Designing a nanobody against a phosphoribulokinase/uridine kinase domain protein

This site asks a binder to cover a highly charged surface, where lysines and arginines mix with a few acids and two phenylalanines. Burying such a surface strips water from its charges, a cost the interface has to repay. The target is a phosphoribulokinase/uridine kinase domain-containing protein from Actinomycetota, and the binder is a 112-residue nanobody. All structures and binding outcomes here are computed rather than measured.

Target sequence: MDLDQLADDLAARVAAAPGRLLVGVVGAPGSGKTTVAKKLVDRLGRRQVSAVRAPMDGFHLADVALRERALLERKGAIETFDAHGYLALLRRIRDERDHDVLAPAFERDLEQPLAGAITVAPEHRVVVTEGNYLLDDAEPWPDVRSALDLVVFVELDDDRRRSRLVERHVKFGKERAAAQAWVDDVDEPNAQRVLARRHLADVVLTR

Starting nanobody: EVQLVESGGGLVQAGGSLRLSCVASGITDPSDILAWYRQPPGNERDWVATIGGIKKNYADSVKGRFTVSRDNAKNTLYLQMNSLEPEDTATYYCWDWDWEIWGQGTLVTVSS

Here is the predicted structure of the unmutated complex.
Amino acid sequence: MDLDQLADDLAARVAAAPGRLLVGVVGAPGSGKTTVAKKLVDRLGRRQVSAVRAPMDGFHLADVALRERALLERKGAIETFDAHGYLALLRRIRDERDHDVLAPAFERDLEQPLAGAITVAPEHRVVVTEGNYLLDDAEPWPDVRSALDLVVFVELDDDRRRSRLVERHVKFGKERAAAQAWVDDVDEPNAQRVLARRHLADVVLTR
Amino acid sequence: EVQLVESGGGLVQAGGSLRLSCVASGITDPSDILAWYRQPPGNERDWVATIGGIKKNYADSVKGRFTVSRDNAKNTLYLQMNSLEPEDTATYYCWDWDWEIWGQGTLVTVSS
């Protein structure tokens, strides 16, 4: 399935039933799931479907919480996210249609979450939420999956994905050796966990 | 979809300065990570600089001479280029890491 076909399908679902659709976009680190999520919202807007992104990465634990748990060196691993807070937000987004629901966003300069950064307004018929662990089987992630109406897995050739991830870290300030080590020791174990659950997605989008 | 348009290129003598602009149109996000690249004649496209919100990173070949900045109110990315050398001659492109899109490029020619 390509992105325009997905946008057509979602537009048809919105036209066919009242309520709000929650669409998950999942993929390994470096797969481009944020790009897919942004482009999907744009394609829906071109079809007159009001949509917004509310990504999982707004639920990273802040550095103070990571330090208290001795998890700073594991930042990005599944246990470094507030999964219950994310689940609560998704349920609010589904149920609370008579006022704005404010979602956090990951602030890239701080490398930490920023509360109240994203507005999910009553008119938004589709909410797109991208994240690594949407299909994971550790509690409470199955409940997160159950809160989503559709999950799209973003697939990229593994060698290309790894290479792009190293280059991204280098261009954002890591020494090349440190970037390679972070990808090998942190990003790739996380990636294998995500890739193992590809078969649970409703749709695969190959980049 | 977001479109990126570069401007400010031209002919300049070695030691001179230029300021490049890249204007984004369409739906944009102030948190997007933006970059400048350049492609010298007959060569591959090389990374020049990256900017997040306020964090900036530069290729070694331009550190101390080039400054990247952004004005989120105008959806504009800038590259201030000082102490230009003939080796800086290239087509300069802006890149949005989140949308994965390129601008059309603007040519900078630095004469001896």

Numbering runs sequentially along each chain and follows no antibody scheme. Each trial alters the working design, the best so far, and is compared with it.

1. If you make T28L in this binder, predicted binding stays about the same. Neither threonine nor leucine at this CDR1 position touches the target steadily, and the change is not kept.

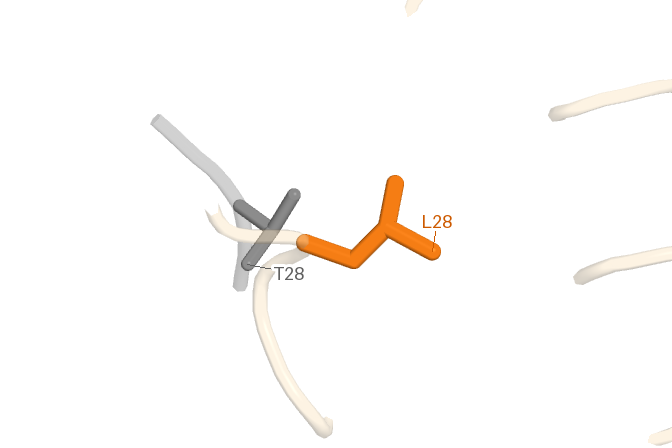
T28L is shown with the old side chain gray and the new one orange; target residues, blue in close-ups, are too distant to appear here. Only one of the repeated predictions is pictured each time, with dashes for its possible hydrogen bonds; the text counts only contacts that most of the models share.

2. Given I33V, the binder will likely bind much as before. Both side chains rest against target R108 and F172 from CDR1, so isoleucine's extra carbon appears dispensable. The working design retains I33.

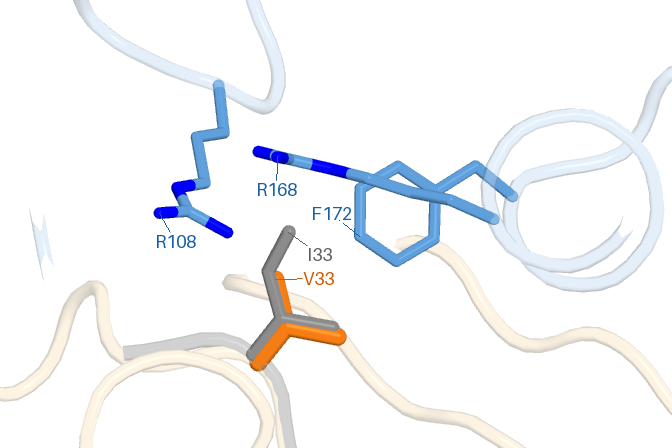
I33V is shown with target R108, R168 and F172.

3. The S31N change boosts predicted affinity and is carried forward. In CDR1, serine only grazes target R108, while the longer asparagine also brushes F106 and E107. Elsewhere, binder I27 settles against target D42, and binder N57 hydrogen-bonds to the backbone of target V170. The amide's reach may help, though such light contacts do not fully explain the gain.

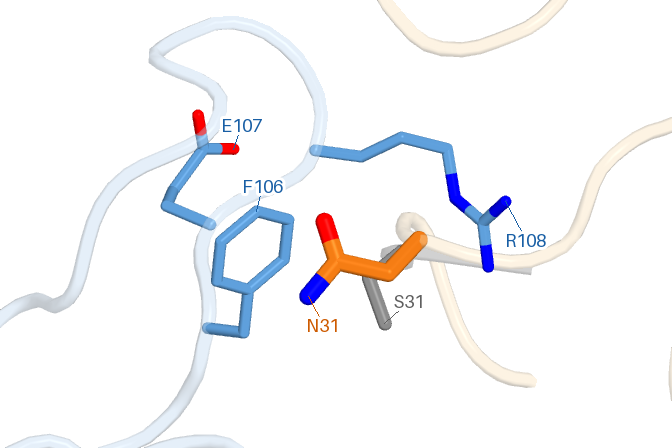
S31N is shown with target F106, E107 and R108.

4. Should N57K be made, recognition of the target is predicted to deteriorate sharply. This CDR2 position trades its hydrogen bond to the backbone of target V170 for contact with F172. A compact, neutral amide probably fits here better than a long cation beside target K171. A new salt bridge from binder D98 to target K38 does not compensate, and N57 stays.

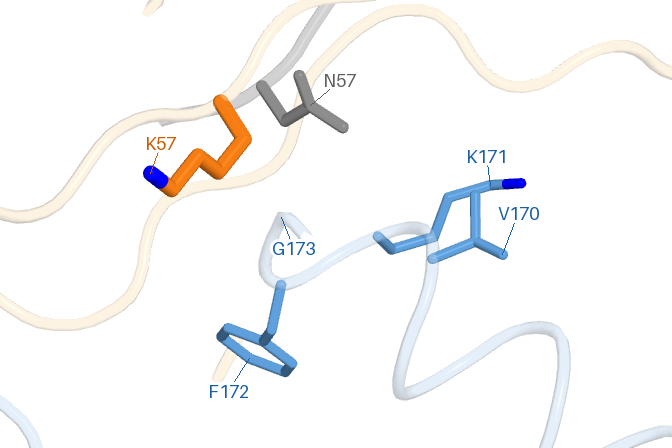
N57K is shown with target V170, K171, F172 and G173.

5. Against the working design, D29S+N57S ranks far lower for predicted binding. In CDR1, S29 gives up the salt bridge to target K38. Binder S57 still hydrogen-bonds to the target backbone, at K171 instead of V170, while framework Y37 loses its hydrogen bond to target K171. Either change could be responsible, and both are dropped.

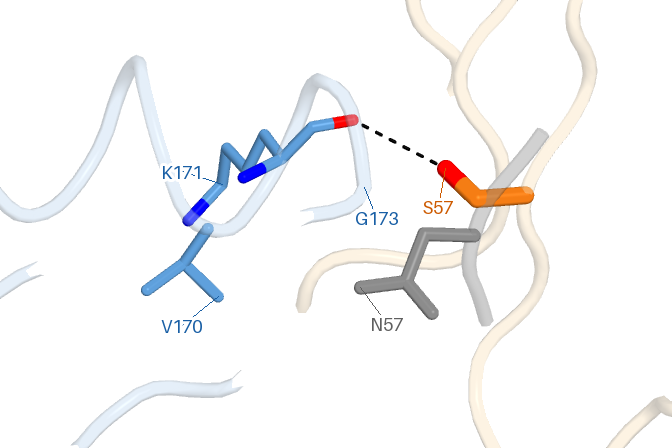
N57S is shown with target V170, K171 and G173.

6. When you put N57M+W99Y into the binder, computed affinity falls. Methionine lies against target G173 but cannot donate asparagine's side-chain hydrogen bond. In CDR3, W99 spans target K38, K39 and D42, whereas the smaller tyrosine covers K38 and bonds to K39 through its own backbone. The lost amide and the reduced coverage may both matter, and neither change is kept.

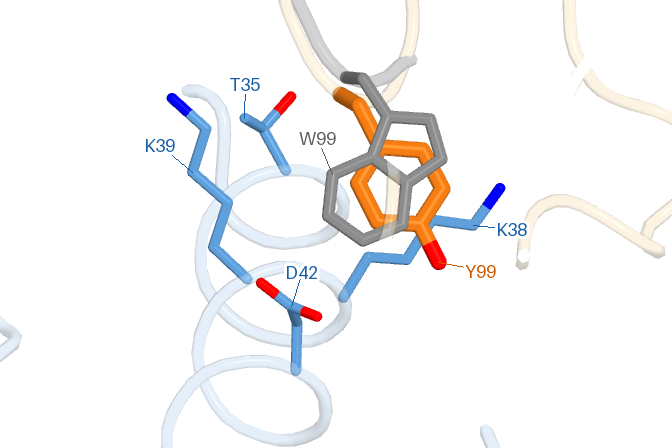
W99Y is shown with target T35, K38, K39 and D42.

7. If you make T50S, modelled binding is essentially unchanged. The CDR2 threonine skims target K171 and F172, while serine sits against F172. Binder N31 gains hydrogen bonds to the target backbone and binder G53 loses one to target D109, shifts that may offset each other. T50 stays.

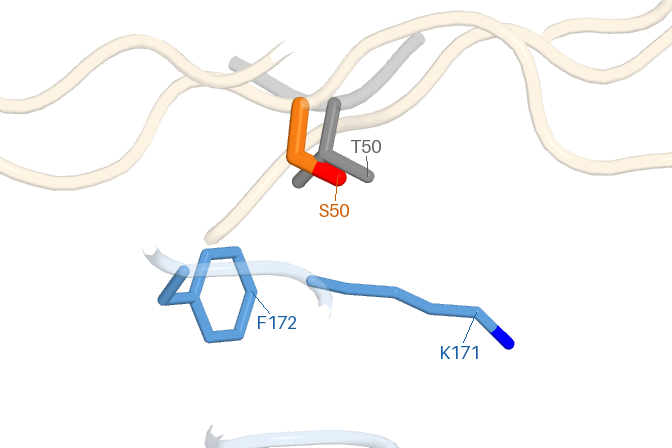
T50S is shown with target K171 and F172.

8. Given G52P+E100Y, the binder is expected to bind far worse. In CDR3, E100 forms salt bridges with target R164 and R207 and a hydrogen bond with T35. Tyrosine lies against T35 and R164 but makes none of those bonds. Proline adds contact with target F172, though it may also constrain CDR2. The lost charge is a plausible but unisolated cause, and the pair is discarded.

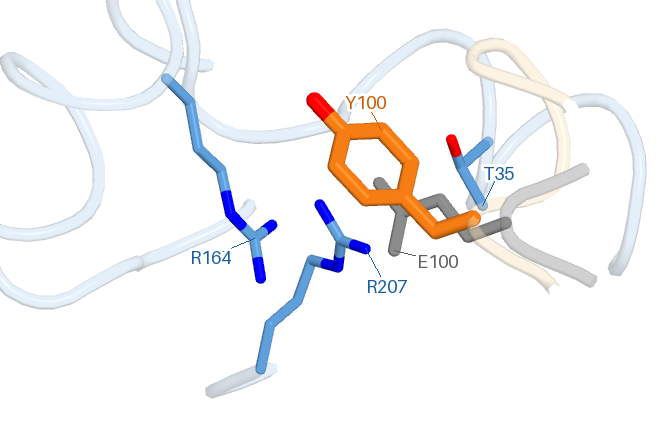
E100Y is shown with target T35, R164 and R207.

9. The D98H change compromises predicted affinity. Histidine at this CDR3 position keeps the backbone hydrogen bond to target T35 and the contact with K38, and adds T34, but loses the salt bridge to R108. Binder E1, I27 and Y37 also lose interactions. An acid seems better suited to these basic neighbours, and D98 remains.

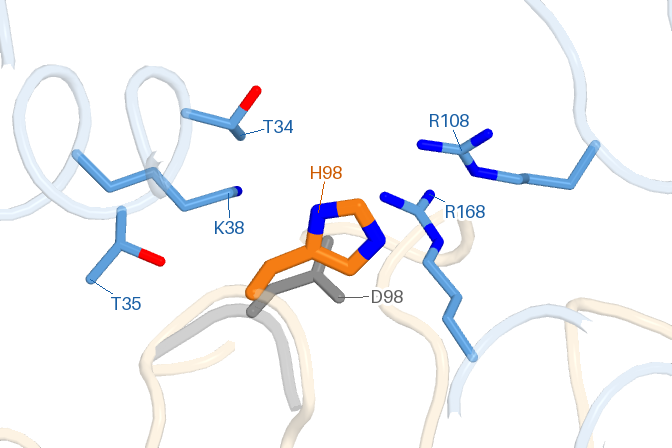
D98H is shown with target T34, T35, K38, R108 and R168.

10. Should D29G be made, recognition is expected to deteriorate. The salt bridge to target K38 disappears, and glycine makes no lasting contact in its place. Although binder D98 picks up a bridge to that lysine, the result suggests that the CDR1 acid is useful in its own right. D29 is retained.

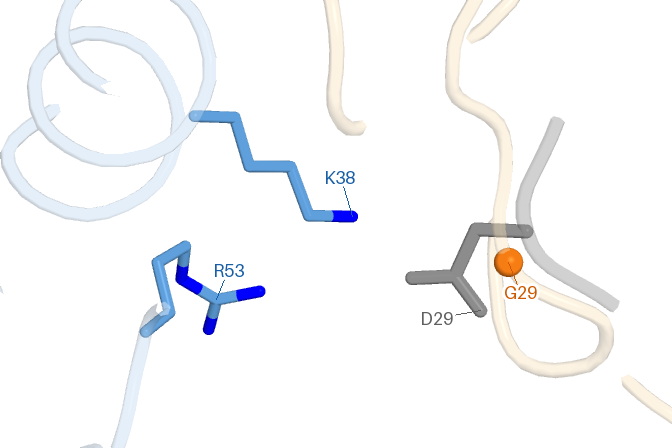
D29G is shown with target K38 and R53.

11. Against the working design, G52V+W97E ranks higher for predicted binding, and both changes are carried forward. In CDR2, glycine scarcely reaches target D109 and F172, while valine nestles against R108 and F172. In CDR3, tryptophan leans on target R168 and K171, while glutamate forms salt bridges with both. Binder N31 also gains hydrogen bonds to the backbone of target F106 and R108, although binder E1, I27 and G53 lose interactions. Better filling and charge pairing may both contribute, but their shares cannot be separated.

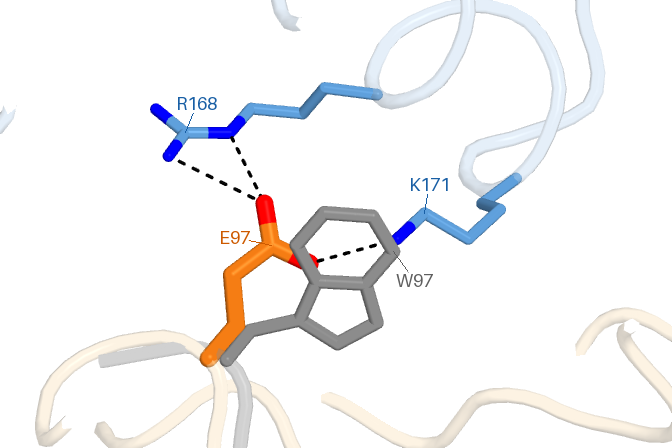
W97E is shown with target R168 and K171.

12. When you put D32N+G53S into the binder, predicted affinity falls. In CDR1, the neutral amide reduces a salt bridge with target K38 to a hydrogen bond. In CDR2, serine hydrogen-bonds to target D109, which glycine hardly meets, while binder N31 loses some contact with target R108. The losses apparently outweigh the new bond, and neither change is adopted.

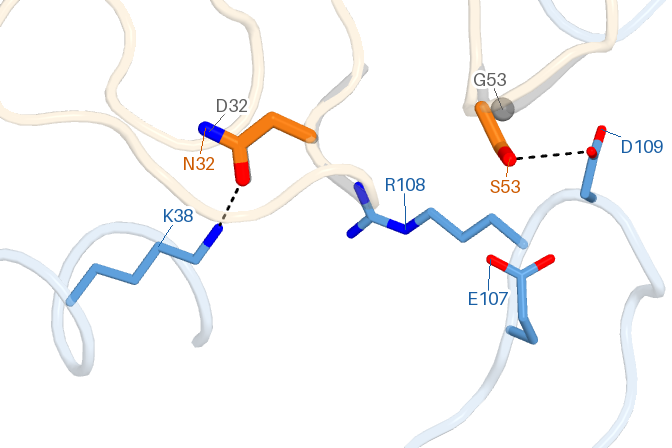
D32N+G53S is shown with target K38, E107, R108 and D109.

13. If you make E100F, computed binding goes down. Phenylalanine rests on target R164, forfeiting the salt bridges to R164 and R207 and the hydrogen bond to T35. This single change supports the inference from trial 8 that an aromatic ring is a poor substitute for this carboxylate. E100 stays.

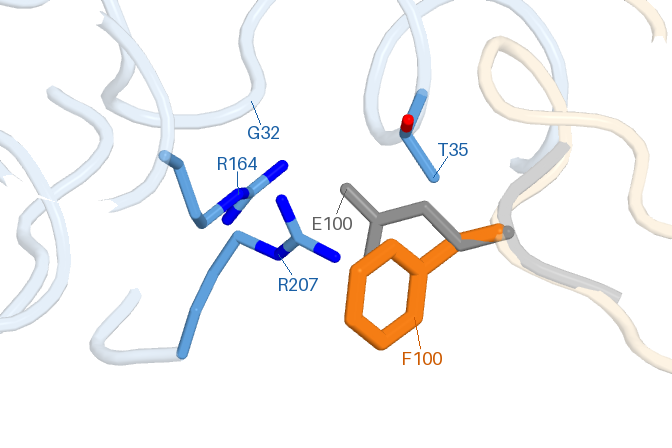
E100F is shown with target G32, T35, R164 and R207.

14. Given D32E+I33V, the binder is predicted to bind about as well as before. Glutamate preserves the salt bridge to target K38, and valine preserves contact with target R108 and F172. Read alongside trial 12, this suggests that charge matters more than length at binder position 32. The working design is unchanged.

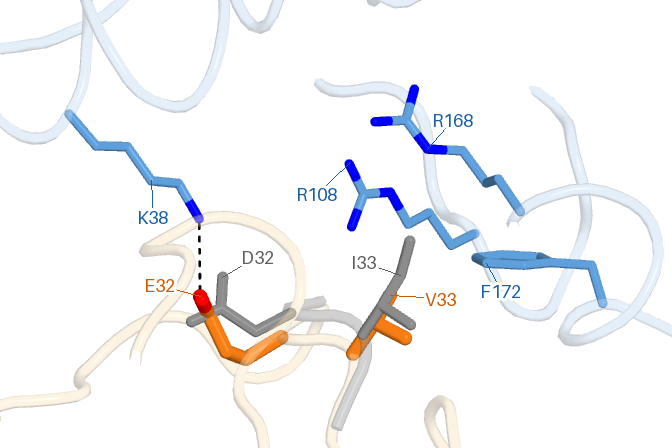
D32E+I33V is shown with target K38, R108, R168 and F172.

15. The D29S+D98E pair compromises predicted affinity and is not kept. Binder E98 reproduces the aspartate's contacts with target T35, K38 and R108, whereas binder S29 loses the bridge to target K38. In light of trial 10, position 29 is the likelier cause, though a cost from the longer acid cannot be excluded.

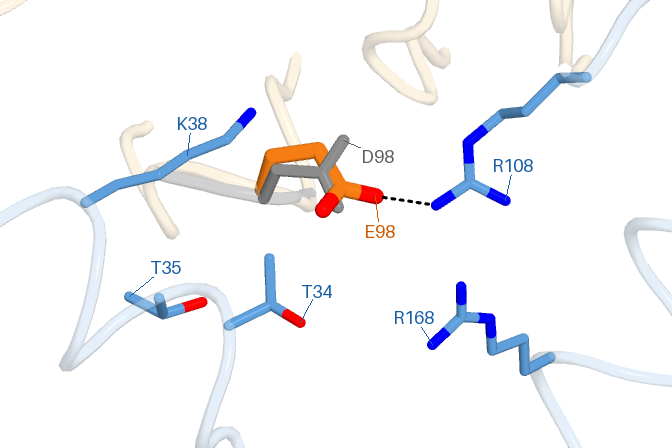
D98E is shown with target T34, T35, K38, R108 and R168.

The best design overall carries S31N+G52V+W97E. It ranks far above the start for predicted binding, and its interface is modelled with confidence.

Final nanobody: EVQLVESGGGLVQAGGSLRLSCVASGITDPNDILAWYRQPPGNERDWVATIVGIKKNYADSVKGRFTVSRDNAKNTLYLQMNSLEPEDTATYYCWDEDWEIWGQGTLVTVSS

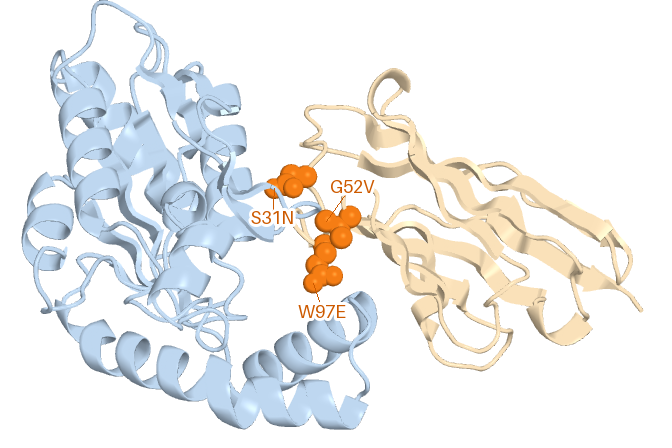
The final complex is shown with the target pale blue, the binder pale orange and the side chains from S31N+G52V+W97E as orange spheres.

The predictions favor a binder that meets this target's basic side chains with acids. In CDR1, D29 and D32 share target K38, and glutamate appears acceptable at position 32. In CDR3, E97 pairs with target R168 and K171, D98 with target R108, and E100 with target R164 and R207. Binder K55 supplies the opposite charge for target E111.

Around those pairs, the models favor asparagines at binder positions 31 and 57 to bond with the target backbone. Compact aliphatic side chains at binder positions 33 and 52 cover target R108 and F172, although V52 and E97 are supported only as a pair. Binder W99 lies along the target helix bearing K38, and framework Y37 and W47 meet target K171. Binder positions 28, 33 and 50 tolerate the changes tried. The predictions argue against removing the interface acids, exchanging them for rings, or placing a long side chain, especially a positive one, at binder position 57.